# Nanobody design review: the RimP N-terminal domain-containing protein

The target is a bacterial protein annotated as containing the N-terminal domain of ribosome maturation factor RimP. The sequence here may be one domain of it.

Target sequence: MRINFKQKELIDELINTLIKKFPEVEFIDITESPEDSESLWINVTAPNDEDKEIELRAFASDKTTDILTDYGYHILVMPTRMRIPNCLLFGE

The site spans the target's N-terminal tail, the following helix and a neighbouring strand region. The binder is a 115-residue nanobody.

Starting design: QLQLVESGGGLVQAGGSMRLSCAASRNIKYITSGWHRQAPGKQRELVAKIEDDDTDYADSVKGRFTISRDNTKNTVYLQMNSLKVEDTAVYYCAATLFSPRFTYWGQGTQVTVSS

In silico complex, binder last:
């Protein structure tokens, strides 16, 4: 799937706005939805605080809904918890 | 977080060829990937970049260097042919979300071209 200049512009502004409101959030990558190759997932680190993650999801959903309504682009922000399991230090 | 690791640098004779690799820890299909270089005492300069199938090159390397990527391996390559002594530099892999504000860098790999 190829993304156009307007999608790139909207995604860049979305990520910038997210990080300004939630400074602990970091960009990870962009992937296609496994179920719909025209839907893009903007993967970011999840806030540690559960209440902040809920706020992030609501804020991001509001922004991506505007993009869908105004432009027809299917974009989702996907907060991801970075797992660092202690058992890997001893082979599992 | 996106991590970039360069490999493939070293010593090469002028006129020779070398291929650099940059392994990314995350998906880089939808972002801009590129190579920059910095010679001692000089500013870091863009060498090549790739976004989708669109490539761009510094004038000094056009026709000699080729950037490519393998999205299944999240790896970006720089094929360097007809190397010159002035190509001597530390080469850095970079991944840029659609604006330079969000740029991620590798640690660099030394390329030395001897006459």
């Amino acid at each position: 799937m190829r993304i156009n200049f307007k999608q790139k512009e909207l995604i860049d502004e979305l990520i910038n706005t997210l990080i300004k409101k939630f400074p602990e959030v970091e960009f990870i990558d962009i992937t296609e939805s496994p179920e719909d190759s025209e839907s893009l997932w903007i993967n970011v680190t999840a806030p540690n605080d559960e209440d902040k993650e809920i706020e992030l999801r609501a804020f991001a959903s509001d922004k991506t809904t505007d993009i869908l309504t105004d432009y027809g682009y299917h974009i989702l922000v996907m907060p991801t918890r970075m797992r660092i399991p202690n058992c890997l230090l001893f082979g599992e | 977080q996106l991590q970039l690791v360069e490999s493939g640098g070293g010593l090469v004779q002028a006129g020779g060829s070398m291929r650099l690799s940059c392994a990314a820890s995350r998906n880089i299909k939808y972002i801009t990937s590129g190579w920059h270089r910095q010679a001692p005492g000089k500013q870091r300069e863009l060498v090549a970049k790739i976004e989708d199938d669109d490539t761009d090159y510094a004038d000094s390397v056009k026709g000699r260097f080729t950037i490519s990527r393998d999205n299944t391996k999240n790896t970006v390559y720089l094929q360097m042919n007809s190397l010159k002594v002035e190509d001597t530099a530390v080469y850095y892999c970079a991944a840029t979300l659609f604006s330079p504000r969000f740029t991620y860098w590798g640690q660099g790999t030394q390329v030395t071209v001897s006459s």

Numbering is sequential along each chain and follows no antibody scheme. All structures and binding outcomes here are computed, not measured.

At the start, binder Y30 in CDR1 lies against target M1, I3, I30, E32 and L40. In CDR2, E51 pairs with target K8, and D52 with target R2 and K8. CDR3 meets the helix, with binder F98 among target I3, K8, I11, D12 and I30. Each variant is made from the baseline, the best design so far.

## 1. N27Y/T103R

N27Y/T103R leaves predicted affinity about the same, and the starting design remains the baseline. Binder N27 touches target D29 and T31, with a backbone hydrogen bond to D29, whereas tyrosine keeps only the T31 contact. Binder position 103 has no steady partner either way, and CDR3 loses hydrogen bonds to target D12 and N16 without evident cost.

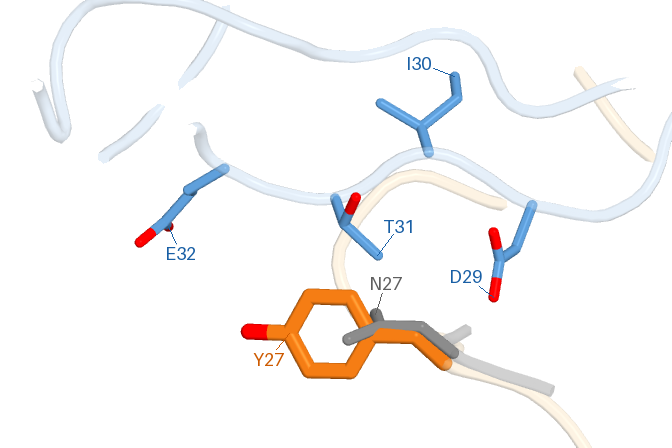
N27Y beside target D29, I30, T31 and E32, with the old side chain gray, the new one orange and target residues blue. The close-ups each come from a single predicted structure, whose polar contacts are dashed; a bond that most other predictions lack is treated as absent in the text.

## 2. N27L/D52M/L97F

With N27L/D52M/L97F, computed binding goes down, so the baseline stands. The variant cannot be placed reliably on the target. Methionine cannot form binder D52's salt bridges to target R2 and K8, and phenylalanine may crowd the space L97 fills beside target I15 and F27, but no single mutation can be blamed.

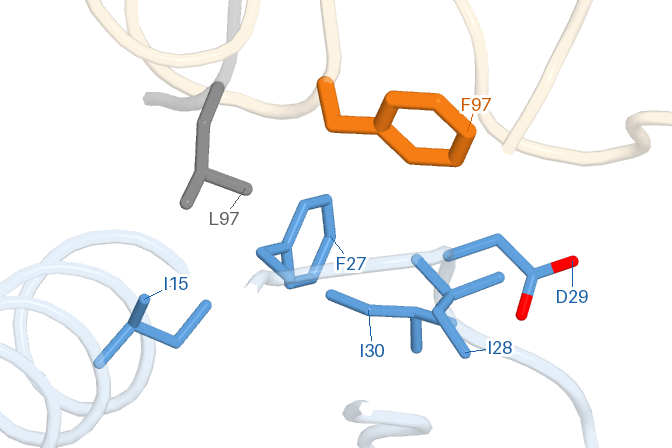
L97F with target I15, F27, I28, D29 and I30.

## 3. F98E

F98E is predicted to bind worse and is dropped. The original ring sits among target I3, I11 and I30, flanked by K8 and D12, while the variant has no dependable pose. Glutamate probably suffers both from putting a charge in a hydrophobic patch and from approaching the acidic target D12.

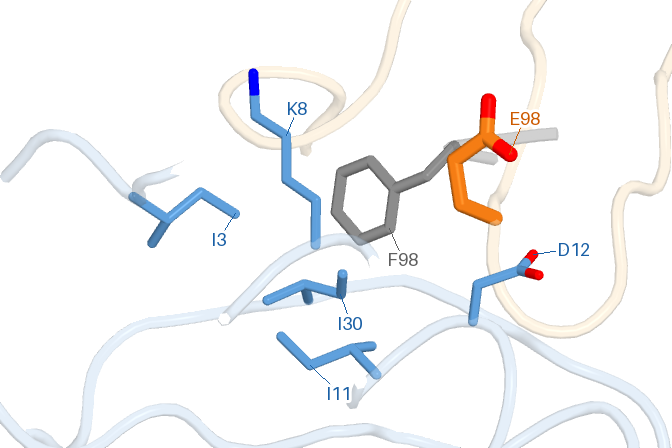
F98E overlaid on the earlier pose, with target I3, K8, I11, D12 and I30.

## 4. T103R

T103R alone makes little difference to computed binding and is not kept. Neither threonine nor arginine holds a steady contact here, which fits the unchanged result. Elsewhere, binder D52 no longer rests against target R2.

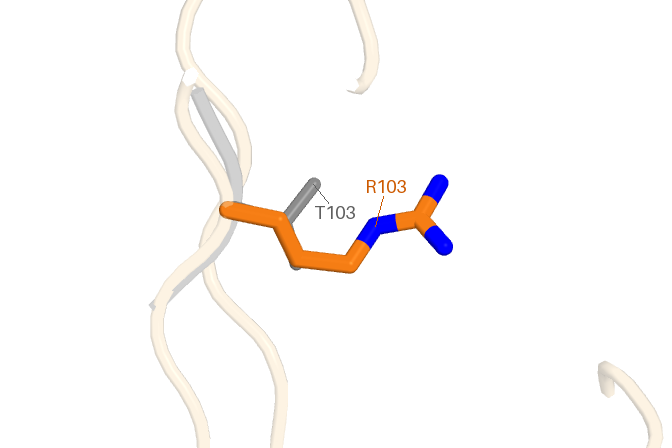
T103R, with no target residue close enough to draw.

## 5. N27Y/I31L/P100G

Predicted affinity is higher for N27Y/I31L/P100G, which becomes the baseline. Binder I31 only grazes target I30, whereas L31 settles against target F27. Binder Y27 touches target D29 and T31 without the old backbone hydrogen bond, and position 100 has no steady contact. Binder L97 loses target F27, and F98 loses its packing against target D12. The new leucine contact or a more flexible CDR3 could explain the gain, but their effects are not separated.

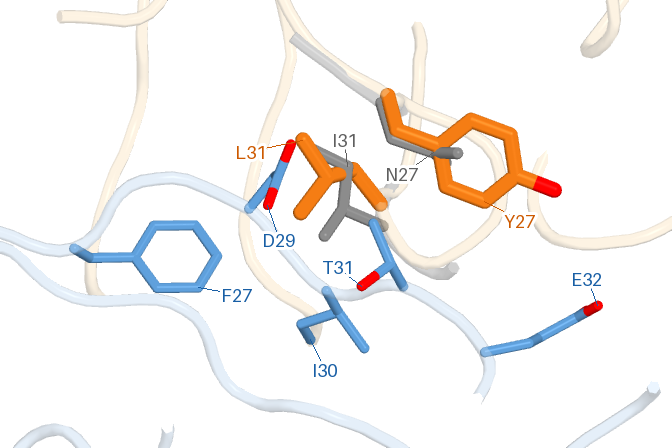
N27Y and I31L with target F27, D29, I30, T31 and E32.

## 6. Y30K/L97S

Y30K/L97S is far less likely to bind, by the model, and is discarded. No reliable complex emerges. In the baseline, binder Y30 covers target I3, I30 and L40 and hydrogen-bonds to E32 and the M1 backbone, while binder L97 touches target I15. Both replacements reduce hydrophobic surface, a plausible cause of the loss.

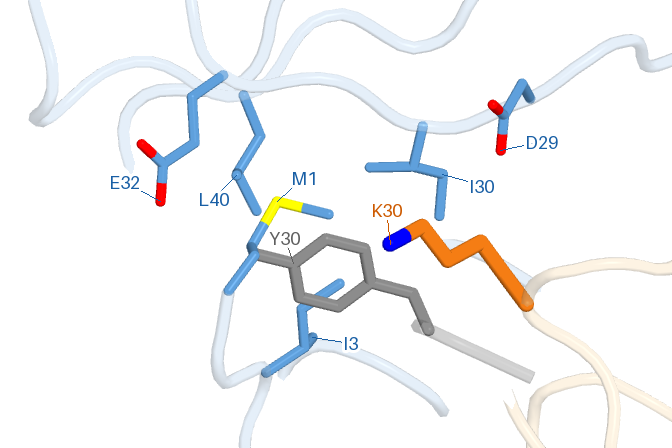
Y30K with target M1, I3, D29, I30, E32 and L40.

## 7. K29R/R101H/Y104V

Computed binding holds roughly level with K29R/R101H/Y104V, and the baseline is unchanged. Binder position 29 trades a salt bridge with target E32 for a hydrogen bond to the target M1 backbone. H101 retains arginine's contacts with target N16 but not its salt bridge to D12, and V104 gives up a marginal touch on target F27. These positions appear to allow some variation.

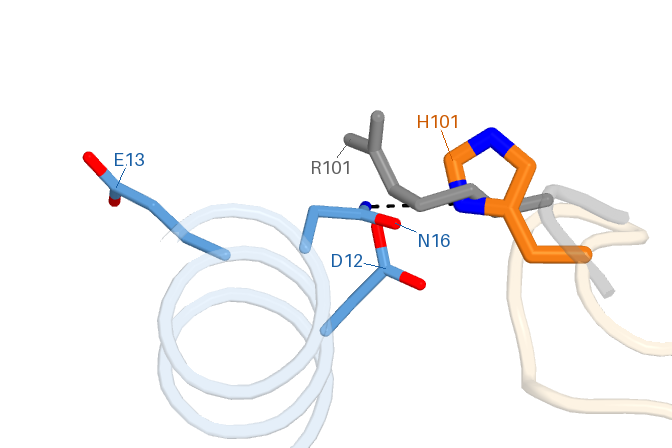
R101H with target D12, E13 and N16.

## 8. T32V/F102P

Predicted affinity is much lower with T32V/F102P, so the pair is rejected. The variant's position on the target is uncertain. Binder T32 has no steady contact to lose, but F102 lies against target I15 and I19 on the helix. Proline removes that ring and constrains the CDR3 backbone, making it the likelier cause.

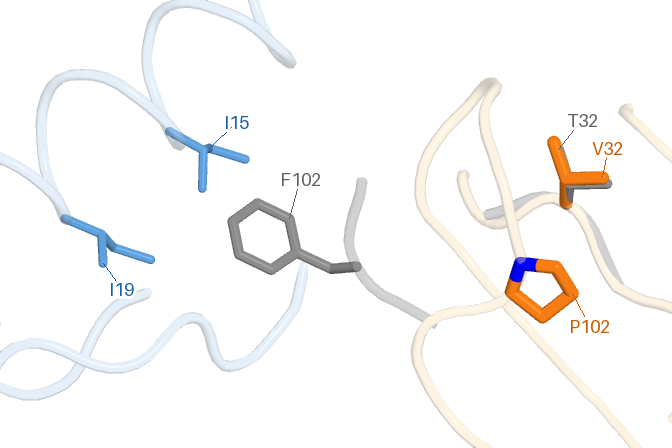
F102P and T32V overlaid on the earlier pose, with target I15 and I19.

## 9. E51D/T96G

E51D/T96G is predicted to bind better, and both mutations carry forward. The shorter binder D51 keeps the salt bridge to target K8, and position 96 still has no steady partner. Around them, binder D52 switches its salt bridge from target K8 to R2, and L97 regains target F27. Binder F98 leaves target I30 and gains a backbone hydrogen bond to D12, while binder S99 loses a hydrogen bond to that aspartate. The benefit may come from this reseating of the loops.

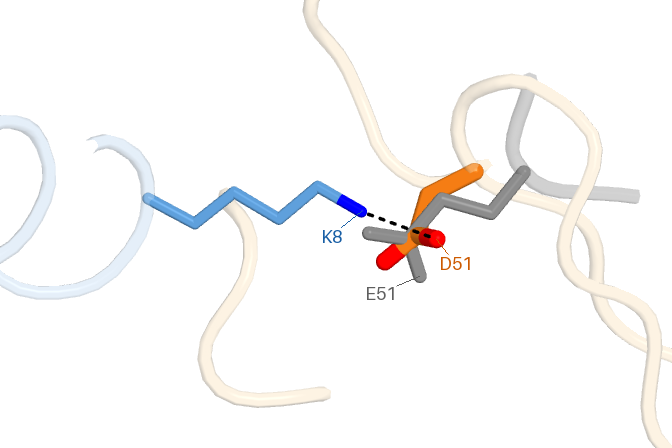
E51D with target K8.

## 10. L97V/F98R

Computed binding goes down sharply with L97V/F98R, and the baseline stays. Binder L97 and F98 together cover target I3, K8, D12, I15 and F27, and the variant finds no convincing placement. Valine has less reach, and arginine brings positive charge near target K8 and a hydrophobic patch. As with F98E, a charged residue seems a poor substitute for the ring.

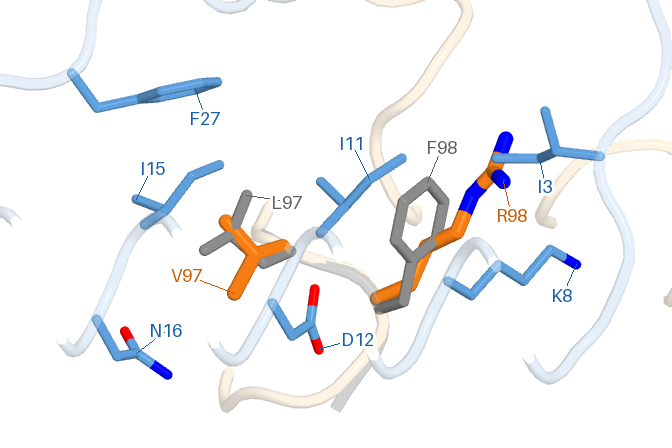
L97V and F98R overlaid on the earlier pose, with target I3, K8, I11, D12, I15, N16 and F27.

## 11. D51E

The reversion D51E lowers predicted affinity, so aspartate is retained. Either acid pairs with target K8. With glutamate, however, binder D52 also bridges to that lysine, and binder F98 and S99 lose their backbone hydrogen bonds to target D12. The shorter side chain probably lets CDR3 sit better against the helix.

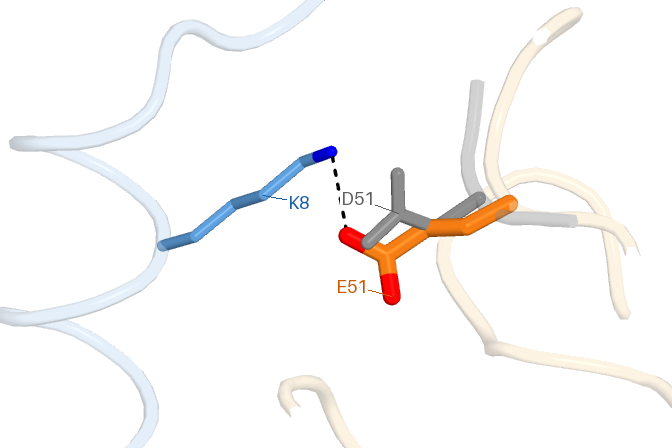
D51E with target K8.

## 12. Y27N/S33T/D51E

Y27N/S33T/D51E is predicted to bind far worse and is set aside. Binder N27 loses tyrosine's contact with target T31, and position 33 has no steady partner. E51 still pairs with target K8, but binder F98 again loses its backbone bond to target D12. Binder Q1 and R26 also release target E26 and I28, respectively. The drop exceeds that of D51E alone, suggesting a cost from Y27N, S33T or both.

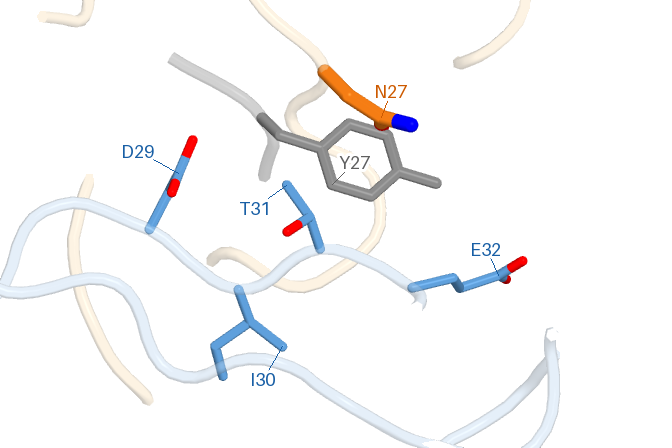
Y27N with target D29, I30, T31 and E32.

## 13. Y27N/S99V

By the model, Y27N/S99V is much less likely to bind, and neither mutation is kept. Binder position 27 loses target T31, and position 99 loses its backbone hydrogen bond to target D12. The pose shifts, and new contacts such as a salt bridge from binder R26 to target D29 apparently fail to compensate.

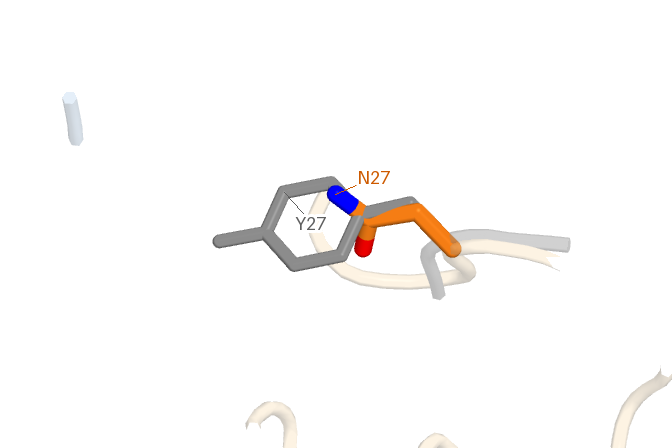
Y27N with the old binder overlaid on the new pose and no target residue close enough to draw.

## 14. S99L

With S99L, computed binding goes up, giving a new baseline. Leucine preserves serine's backbone hydrogen bond to target D12 and adds side-chain contact with target F5 and E9. This is a single mutation, and the extra nonpolar coverage of the helix is the likely reason it helps.

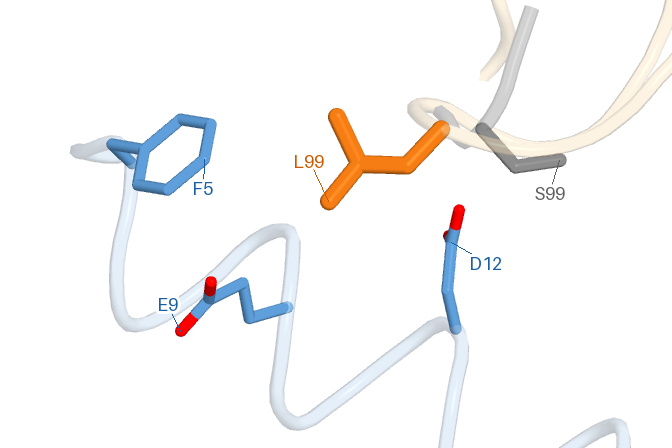
S99L with target F5, E9 and D12.

## 15. S33M

Predicted affinity is lower for S33M, so serine stays. Neither side chain steadily touches the target. Binder D54 loses a salt bridge to target K8, and binder L99 replaces L97 in leaning on target D12. The effect seems indirect, and these contacts do not clearly explain it.

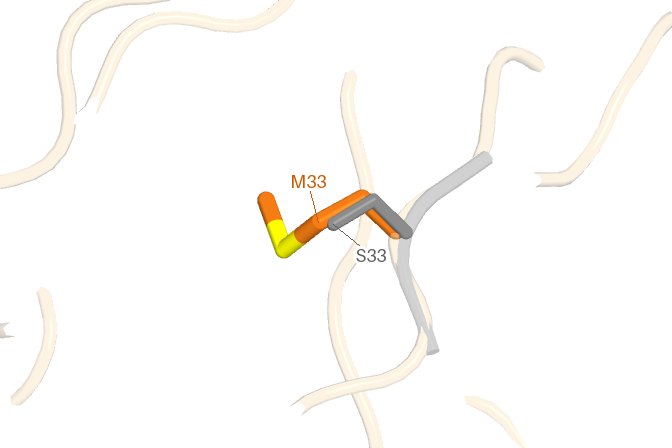
S33M, with no target residue near enough to show.

## 16. T32V/D52Y/T103R

T32V/D52Y/T103R is more likely to bind, by the model, and all three mutations join the baseline. Binder D52 only brushes the target by this stage, whereas Y52 lies against target M1 and R2. R103, neutral earlier, now hydrogen-bonds to target N16. Binder Y27 adds contact with target D29 and L99 with target D12, though binder D54 loses its bridge to target K8. Credit cannot be divided among the three. V32 makes no steady contact, and its tolerance here further implicates F102P in variant 8.

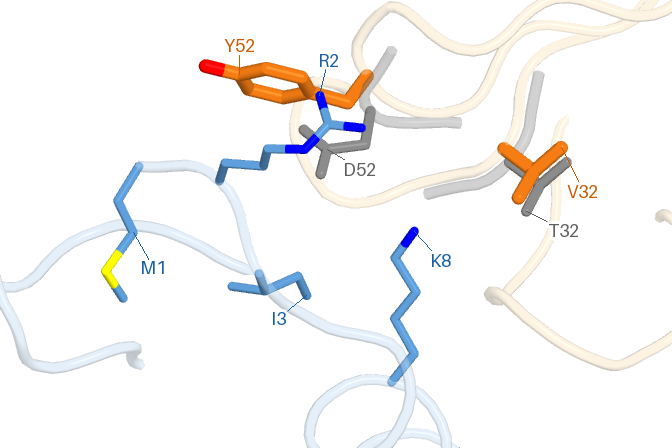
D52Y and T32V with target M1, R2, I3 and K8.

## 17. D51Y/F98W/L99W

D51Y/F98W/L99W sends computed binding steeply down and is not adopted. No trustworthy pose is found. Tyrosine removes the charge that binder D51 offers target K8, and adjacent tryptophans may be too bulky for the helix surface that binder F98 and L99 occupy. Any of these could contribute.

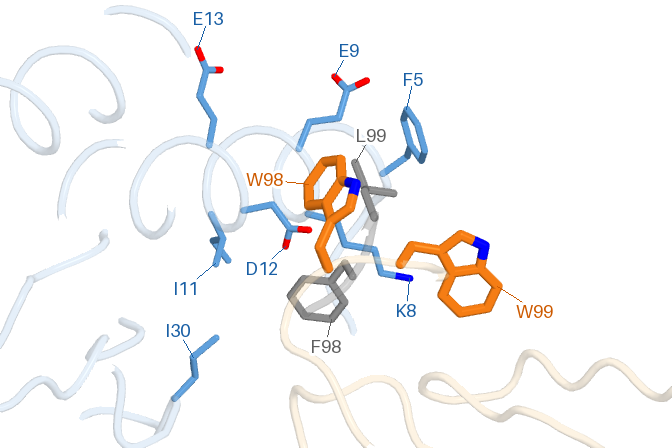
F98W and L99W overlaid on the earlier pose, with target F5, K8, E9, I11, D12, E13 and I30.

## 18. Y27N/Y30F/L99S

Predicted affinity is far lower for Y27N/Y30F/L99S, and the baseline holds. Binder F30 still covers target I3, I30 and L40, but without the hydroxyl it makes no hydrogen bond to target E32 or the M1 backbone. Binder N27 keeps only target D29, and S99 has no steady contact. The pose shifts, with binder L31 leaving target F27 and L97 leaving target I15. The loss may reflect a weaker hold on both strand and helix.

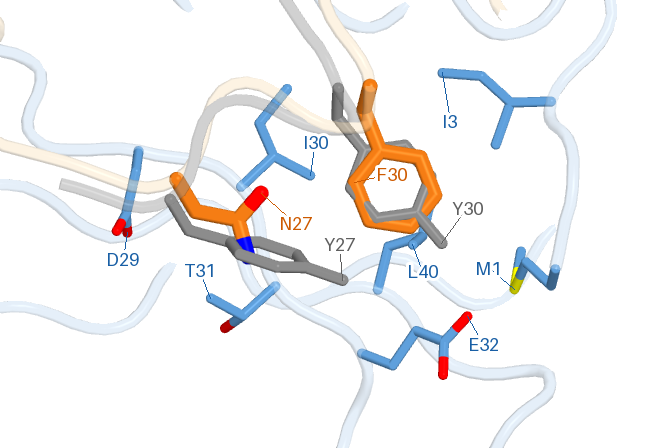
Y30F and Y27N with target M1, I3, D29, I30, T31, E32 and L40.

## The resulting design and the target's preferences

The best design is variant 16, predicted to bind far better than the start, with a confidently modelled interface. It carries N27Y/I31L/T32V/E51D/D52Y/T96G/S99L/P100G/T103R.

Final design: QLQLVESGGGLVQAGGSMRLSCAASRYIKYLVSGWHRQAPGKQRELVAKIDYDDTDYADSVKGRFTISRDNTKNTVYLQMNSLKVEDTAVYYCAAGLFLGRFRYWGQGTQVTVSS

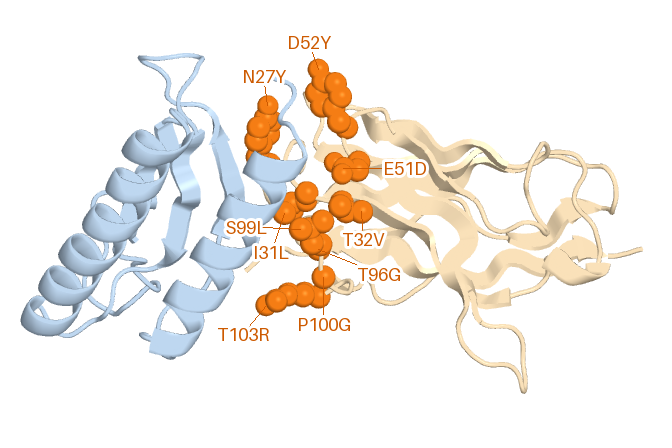
The whole final complex, with the target pale blue, the binder pale orange and side chains that differ from the start as orange spheres.

On the target helix, the predictions favor a hydrophobic run of binder L97, F98 and L99, with backbone hydrogen bonds from the last two to target D12. Along the strand and adjoining loop, they favor tyrosines at binder 27 and 30, both hydrogen-bonded to target E32, and leucine at binder 31 against target F27. In CDR2, they favor a short acid at 51 for target K8, with binder Y52 and D53 meeting the target's tail. Single mutations support binder D51, F98 and L99, while the other preferences rest on combined changes or modelled contacts.

The predictions argue against charge at binder 98, glutamate at 51 and methionine at 33. With less certainty, because these mutations come in groups, they also disfavor replacing binder Y30 or L97, returning to N27, proline at 102 and paired tryptophans at 98 and 99.